# Designing a minibinder against glycine cleavage system H protein

The target was the glycine cleavage system H protein from Thoracicalcarea.

Target sequence: MASVGVRAVCALRTFTPTCFSRLQNGLSRNFQFAVQRNLSVSHRVFADLKYTEQHEWVRLDGAVGTVGITAKAAESMGDLVYVEIAEPGLEVDQGDECGSVESVKAVSDIYAPVSGKITDRNTDLSDTPELVNQDPYGEQGWLFKIELSKPEELDALMTEEQYTAFITEE

Starting minibinder: SEEIERLYEETIAEYENVKRTREELFEKLKEIVKSPNKDKEHEKEKERIQKDLRELFRLKLILRKMIKKLEKLLQ

In silico complex, binder last:
């Protein structure tokens, strides 16, 4: 049983063996989807987010960090009506003001969680600022990307466990 | 020196003035966004306020950088 073909033949399932895995040409699409989904879930579940006391988060991907506000902060503000982020190219030090998020209830400045150069900002937020409320940690609700100049600054930021304790004590 | 301290104080005052002006503009923006009236005059005023907010934000960041430089000189 092996070779196959079909369902291969696969069914085949019980054939070529060892070579089963190499049904490479036919197997790969479904296997790739499963692997991608597992990797994606693992990244989201184990995302190494670091947090500030001002309720920003940063997720590192190589030398580039993605920054947003936490779900706690977004819930506290209510639906945002205005988001402003500094233009790409601006160099900031940790703690510098680099943006503003505003709702009908509140206004909050956004502070750079780490030193670096802002390389991108989420332009979807100009028309649809509530994406921050809907997807605060995801691909739609992030605020800006920053190329870190002092990666060691991440070590001083809070882990998820520390941030959870911090907001419970508030 | 006294010259640097004076510039620092003036820069701080302008920074706070810019912050206050932005807050006033944002209150106007919120009222326009909450209004059920969506005619062309409201859209034009909204766009004008948003433009002013962006320009004041750029100025706010420039002033913040000047303040940091002046603080280093005063150490």
């Amino acid at each position: 049983m092996a070779s196959v073909g079909v369902r291969a033949v696969c069914a085949l399932r019980t054939f070529t063996p060892t070579c089963f895995s190499r049904l490479q040409n036919g197997l790969s699409r479904n296997f790739q989807f499963a692997v991608q989904r597992n990797l994606s879930v693992s990244h989201r579940v184990f995302a190494d987010l670091k947090y500030t006391e001002q309720h920003e988060w940063v997720r590192l991907d190589g030398a580039v960090g993605t920054v947003g506000i936490t779900a706690k902060a977004a819930e506290s503000m209510g639906d945002l009506v205005y988001v402003e982020i500094a233009e790409p190219g601006l160099e900031v030090d940790q703690g510098d003001e680099c943006g503003s998020v505003e709702s009908v209830k509140a206004v909050s400045d956004i502070y750079a969680p780490v030193s670096g150069k802002i390389t991108d900002r989420n332009t979807d937020l100009s028309d649809t600022p509530e994406l921050v409320n809907q997807d605060p940690y995801g691909e739609q609700g992030w605020l800006f990307k920053i190329e870190l100049s002092k990666p060691e600054e991440l070590d001083a930021l809070m882990t998820e466990e520390q941030y959870t304790a911090f907001i419970t004590e508030e | 020196s006294e010259e640097i301290e004076r510039l620092y104080e003036e820069t701080i005052a302008e920074y706070e003035n810019v912050k206050r002006t932005r807050e006033e503009l944002f209150e106007k923006l919120k009222e326009i966004v909450k209004s059920p009236n969506k005619d062309k005059e409201h859209e034009k005023e909204k766009e004008r306020i948003q433009k002013d907010l962006r320009e004041l934000f750029r100025l706010k960041l420039i002033l913040r950088k000047m303040i940091k430089k002046l603080e280093k000189l005063l150490q």

All structures and binding outcomes described here came from computation, and none was measured.

## The second helix and the target surface around Ala86

The first trial introduced Phe57Lys/Leu61Ala into the binder's second helix. Phe57 had rested on target residues Glu84, Ile85, Ala86, Cys98 and Gly99, and Leu61 on Ala86 and Glu97. Predicted affinity decreased sharply, and the starting design remained the parent sequence, the best design so far and the basis for further edits. The variant could not be placed reliably on the target, probably because a flexible lysine and a small alanine could not replace two bulky nonpolar side chains.

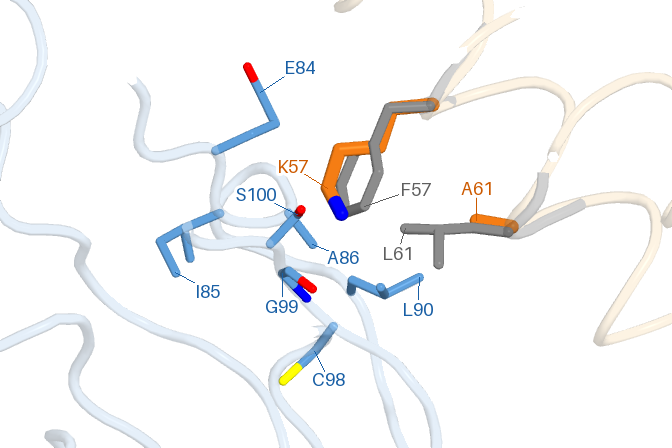
Phe57Lys/Leu61Ala overlaid on the parent pose near target Glu84, Ala86, Cys98 and Gly99, with old side chains in gray, new ones in orange and target residues in blue. The close-ups each come from a single predicted structure, whose polar contacts are dashed; a bond that most other predictions lack is treated as absent in the text.

In the second trial, Arg64Lys replaced a binder arginine that had no stable contact with the target. Predicted binding was essentially unchanged, and the edit was not kept. Although the binder moved, the lysine found no lasting partner either.

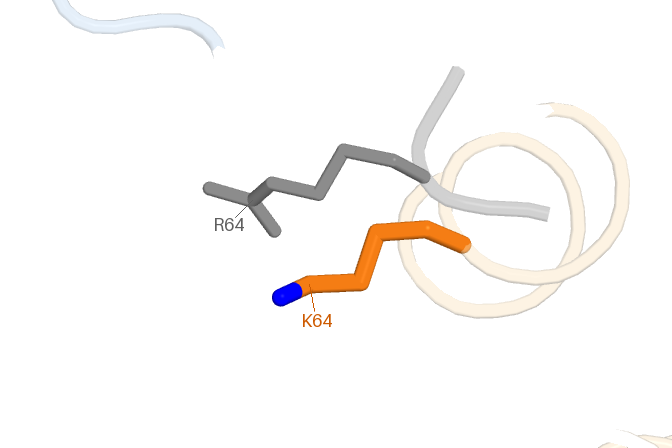
Arg64Lys, with no target residue near enough to be drawn.

The third trial, Leu61Ser/Lys68Ile, altered the leucine lying against target Ala86 and Glu97 and a lysine that formed salt bridges with target Asp93 and Asp96. The pair was predicted to be deleterious and was discarded. No dependable binding mode emerged. Lost nonpolar bulk at position 61, lost charge pairing at position 68, or both could have been responsible.

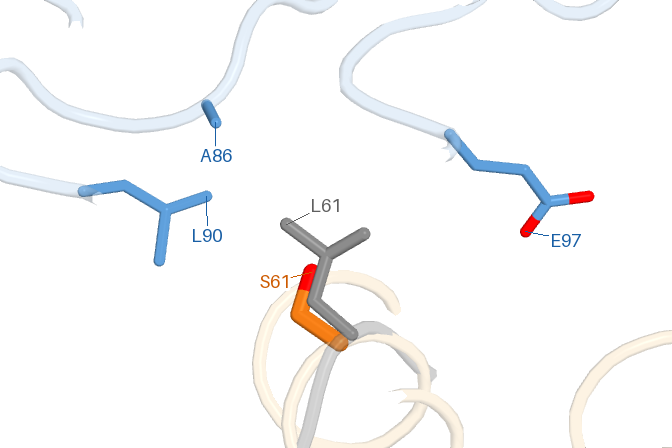
Leu61Ser overlaid on the parent pose beside target Ala86, Leu90 and Glu97.

## The region around target Val81 and Tyr82

The fourth trial combined Tyr15Ile/Val33Leu/Leu53Met. In the binder, Tyr15 had hydrogen-bonded to target Glu97, Val33 had made no regular contact, and Leu53 had lain against target Tyr82. Predicted binding was improved, and this variant became the parent sequence. Ile15 had no persistent contact, Leu33 grazed Val81, and Met53 stayed on Tyr82. The binder also repositioned, gaining salt bridges from its Arg22 to target Glu102 and from its Arg64 to target Glu97. These may have outweighed the lost hydrogen bond, although no single edit could be credited.

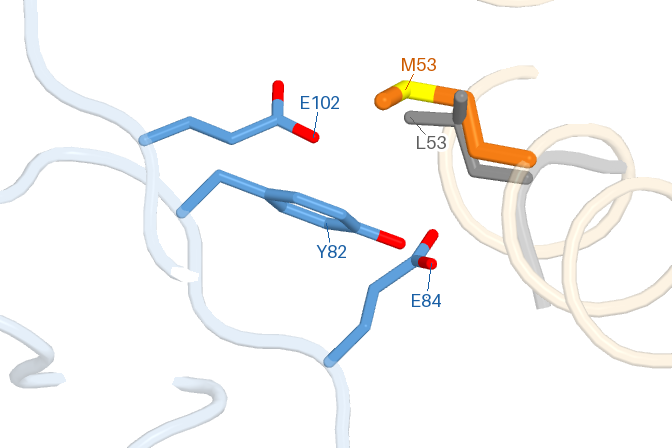
Leu53Met near target Tyr82, Glu84 and Glu102, with the earlier binder overlaid on the new pose.

Met66Val, the fifth trial, changed a second-helix residue with no sustained target contact. It was predicted to be neutral and was not adopted. The pose altered, but valine likewise stayed out of the interface, which suggested that this position contributed little.

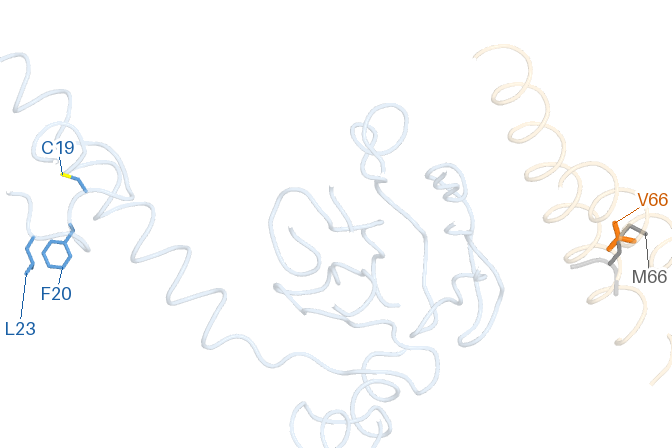
Met66Val, shown with target Cys19, Phe20 and Leu23.

The sixth trial made the edits Gln50Lys/Arg54Gln. Binder Gln50 had only brushed target Tyr82 and Ser126, while Arg54 had lightly touched Tyr82 and Glu84. The combination was expected to enhance affinity, and both edits were carried forward. In an adjusted pose, Lys50 lay against Tyr82 and hydrogen-bonded to the backbone of Ser126, and Gln54 settled on Glu84. Lysine's long hydrocarbon stem and terminal amine plausibly suited a site offering both an aromatic ring and a backbone oxygen. Predicted affinity rose even though binder Glu47 came close to the similarly charged target Asp127.

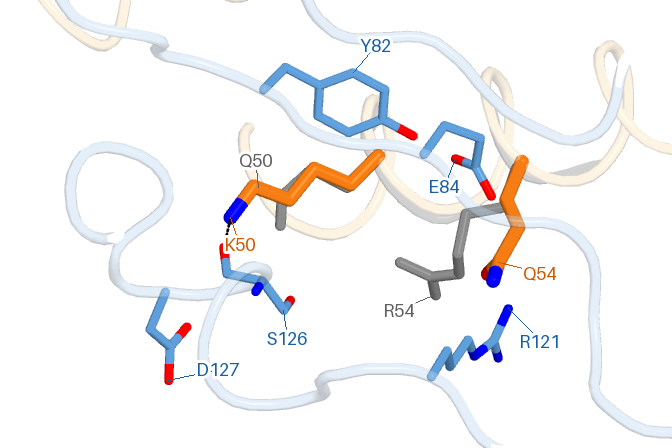
Gln50Lys/Arg54Gln beside target Tyr82, Glu84, Ser126 and Asp127.

The seventh trial, Leu33Arg/Lys50His/Arg64Gln, replaced the leucine now resting on target Val81, the lysine spanning Tyr82 and Ser126, and the arginine paired with Glu97. Predicted affinity was about the same, so the parent sequence was retained. The interface had nevertheless rearranged. Arg33 formed a salt bridge with Glu102 and touched Val104, His50 hydrogen-bonded to Glu102, and Gln64 bonded to the backbone of Glu97. Binder Arg22 exchanged Glu102 for Ser100 and Asp109, Phe26 left Val81 and gained Lys105, and Leu29 lost Tyr82. The gains and losses appeared to cancel.

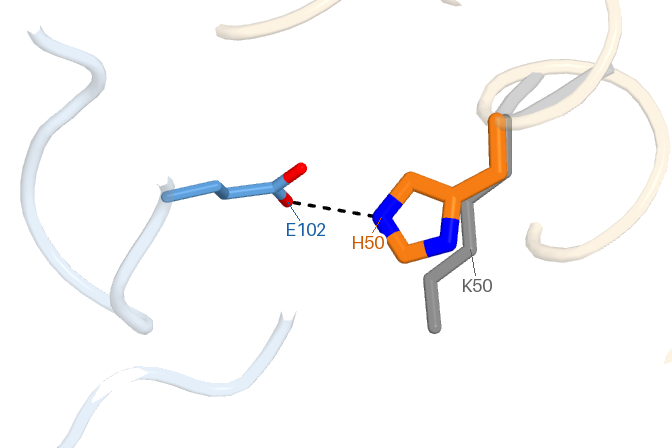
Lys50His next to target Glu102, with the earlier binder overlaid on the new pose.

## The nonpolar face and its charged border

In the eighth trial, Arg22Lys/Leu61Asp changed the binder arginine paired with target Glu102 and the leucine lying on Glu97. A large decrease in affinity was predicted, and the variant was rejected. In a displaced pose, Lys22 preserved the salt bridge and added a hydrogen bond to Ser100, Asp61 touched Leu90, and binder Arg64 bonded to the Glu97 backbone. Aspartate was the likelier cause, since it brought negative charge to an already acidic surface and set a polar group against a leucine.

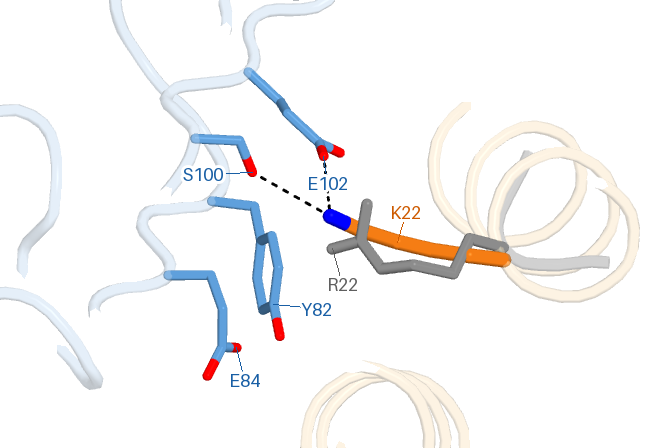
Arg22Lys among target Tyr82, Glu84, Ser100 and Glu102.

The ninth trial tested Met53Phe alone, at a binder position that contacted target Tyr82. The edit was predicted to be strongly deleterious and was dropped. Phe53 reached both Tyr82 and Glu102, and binder Lys60 gained a salt bridge with Asp109 as the pose changed. However, Lys50 lost its hold on both Tyr82 and Ser126, and Glu47 moved away from Asp127. The rigid ring probably displaced this part of the helix in a way that leucine and methionine had not.

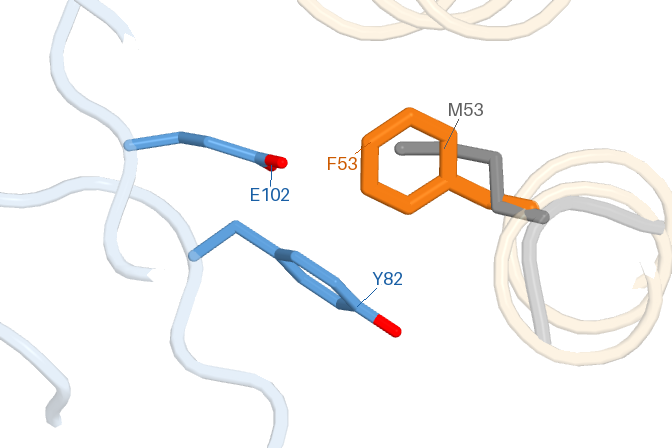
Met53Phe near target Tyr82 and Glu102, with the earlier binder overlaid on the new pose.

Leu33Val/Leu61Gly, the tenth trial, replaced the binder leucines touching target Val81 and Glu97, respectively. Predicted binding was greatly reduced, and neither edit was kept. The complex had no trustworthy predicted arrangement. Because the starting design had tolerated Val33, suspicion fell mainly on Gly61, which removed the side chain altogether and would tend to destabilize a helix.

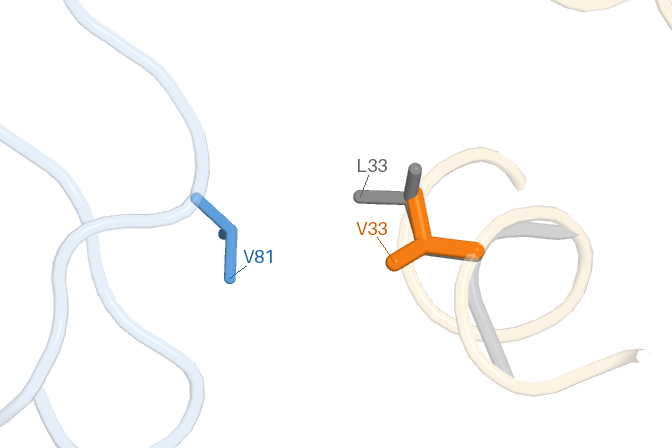
Leu33Val overlaid on the parent pose beside target Val81.

The eleventh trial introduced Phe26Trp in the first helix, where the phenylalanine had covered target Val81, Glu102, Ser103 and Val107. This was expected to reduce affinity, and Phe26 was retained. With the binder shifted, tryptophan kept Val81 and Glu102 and gained Tyr82, but lost Ser103 and Val107. The larger ring system apparently fitted this site less well.

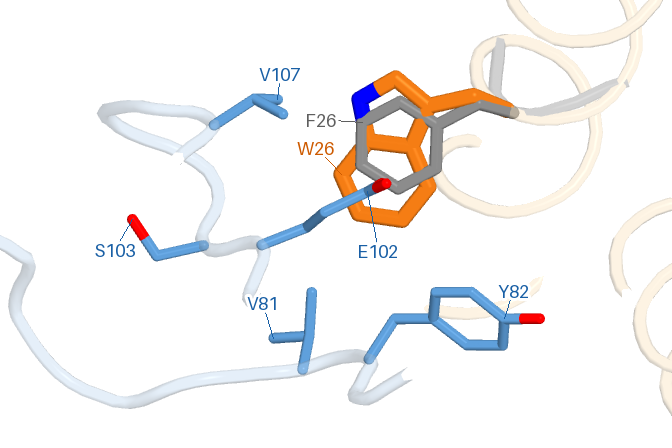
Phe26Trp among target Val81, Tyr82, Glu102, Ser103 and Val107, with the earlier binder overlaid on the new pose.

The twelfth trial combined Arg22Phe/Phe57Asn/Arg58Lys. The two binder arginines had formed salt bridges with target Glu102 and Glu87, respectively, and Phe57 had sat on Glu84, Ala86, Cys98 and Gly99. Predicted affinity decreased steeply, and the parent sequence stood. As in the first trial, a variant with a polar residue in place of Phe57 yielded no reliable complex. This pointed to the ring as an anchor, although removing the charge at position 22 may also have contributed.

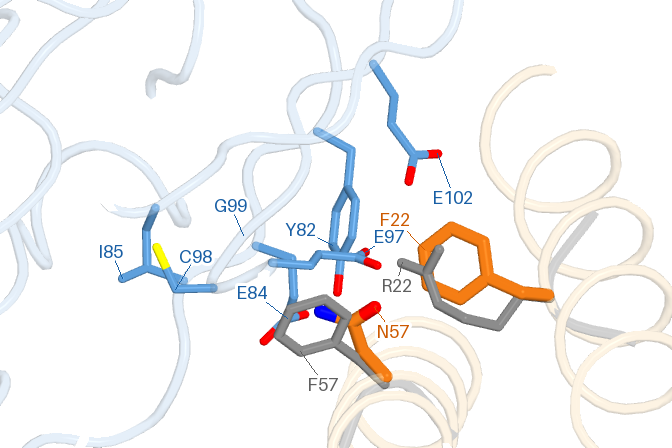
Phe57Asn and Arg22Phe overlaid on the parent pose near target Glu84, Cys98, Gly99 and Glu102.

## Around target Tyr82 and the loop beyond Glu102

Lys50Ser, the thirteenth trial, replaced the binder lysine that contacted target Tyr82 and the Ser126 backbone. Predicted binding was reduced, and the edit was set aside. Serine only skimmed Tyr82 and made no bond to Ser126, and the accompanying movement separated binder Glu47 from Asp127. Serine was probably too short for this site, and relieving the like-charge approach did not compensate. The result supported a contribution from Lys50 in the sixth trial.

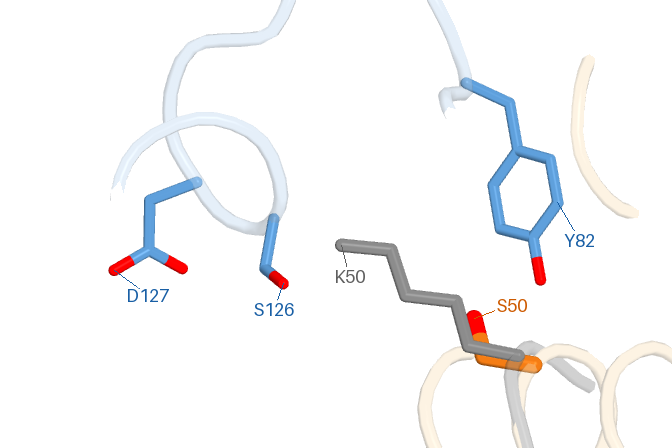
Lys50Ser beside target Tyr82, Ser126 and Asp127.

The fourteenth trial made the edit Leu29Phe at a first-helix residue lying against target Tyr82. Predicted affinity increased, and the variant became the parent sequence. The binder resettled with Phe29 touching both Val81 and Tyr82. The broader ring presumably buried more of this nonpolar patch, which appeared to accept added bulk more readily from position 29 than from 26 or 53.

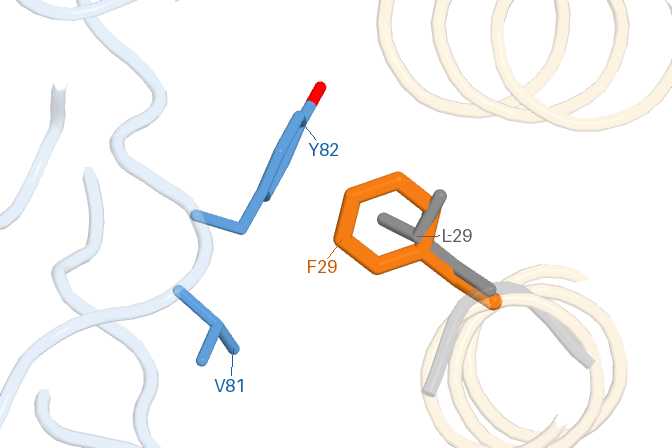
Leu29Phe beside target Val81 and Tyr82.

In the fifteenth trial, Lys30Ile changed a binder residue in only marginal contact with target Ser103 and Val104. The edit was predicted to be neutral and was not carried forward. Isoleucine did rest against Val104, but a small nonpolar contact with this loop seemed to add little.

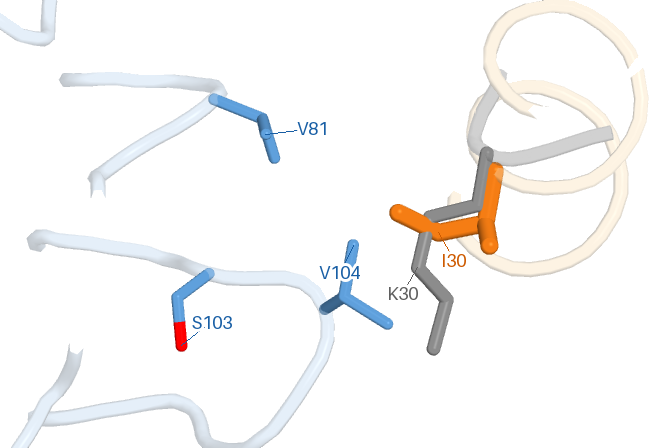
Lys30Ile near target Val81, Ser103 and Val104.

The sixteenth trial, Arg22Lys/Arg64Lys, exchanged the binder arginines that formed salt bridges with target Glu102 and Glu97, respectively. The pair was predicted to be beneficial, and both edits were kept. Each lysine retained the same partner, so the contacts did not explain the gain. The presence of Lys22 here did strengthen the inference that Asp61 had caused the loss in the eighth trial.

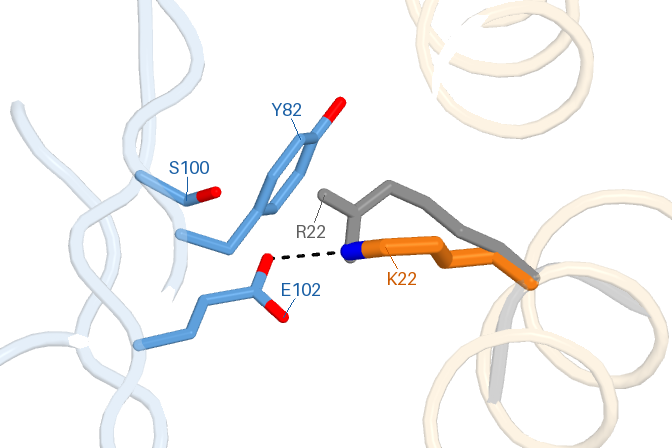
Arg22Lys near target Tyr82, Ser100 and Glu102, with the earlier binder overlaid on the new pose.

## The interface as a whole

The sixteenth trial gave the best design, which carried Tyr15Ile/Arg22Lys/Leu29Phe/Val33Leu/Gln50Lys/Leu53Met/Arg54Gln/Arg64Lys. Its predicted binding was greatly improved over the start, and its interface was modelled with confidence.

Final minibinder: SEEIERLYEETIAEIENVKRTKEELFEKFKEILKSPNKDKEHEKEKERIKKDMQELFRLKLILKKMIKKLEKLLQ

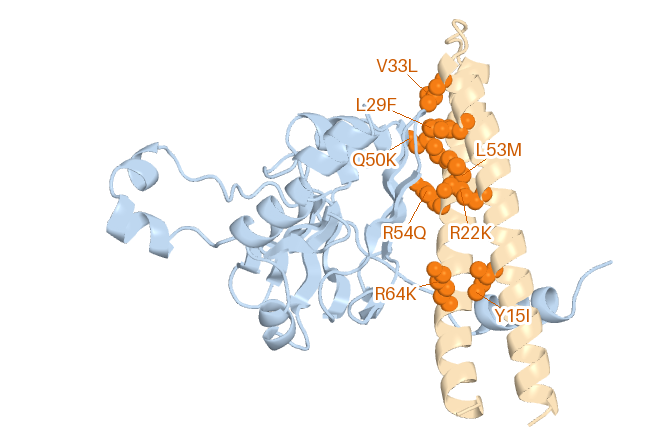
The whole final complex, with the target in pale blue, the binder in pale orange and side chains that differ from the start as orange spheres.

The predictions favored a binder with nonpolar contacts in two areas. In one, binder Phe26, Phe29 and Leu33 gathered on target Val81, while Met53 lay on Tyr82. In the other, Phe57 covered target Glu84, Ala86, Cys98 and Gly99, with Leu61 beside it on Ala86. Size mattered, as phenylalanine was preferred to leucine at position 29, to tryptophan at 26, and was disfavored relative to methionine at 53. Every variant with a polar residue at 57, or a small or acidic one at 61, had lower predicted affinity, although each carried other edits too.

Around these contacts, the predictions favored long, positively charged side chains facing the target's acidic residues. In the final model, binder Lys22 paired with Glu102, Lys60 and Lys64 with Glu97, and Lys68 with Asp93 and Asp96. Lys50 lay along Tyr82, bonded to the Ser126 backbone and paired with Asp127, a reach that serine lacked. Positions 30 and 66 were indifferent to the edits tried. Overall, the models favored keeping the nonpolar anchors and their basic border, and avoiding extra bulk at positions 26 and 53, a short side chain at 50, and the loss of hydrophobic side chains at 57 and 61.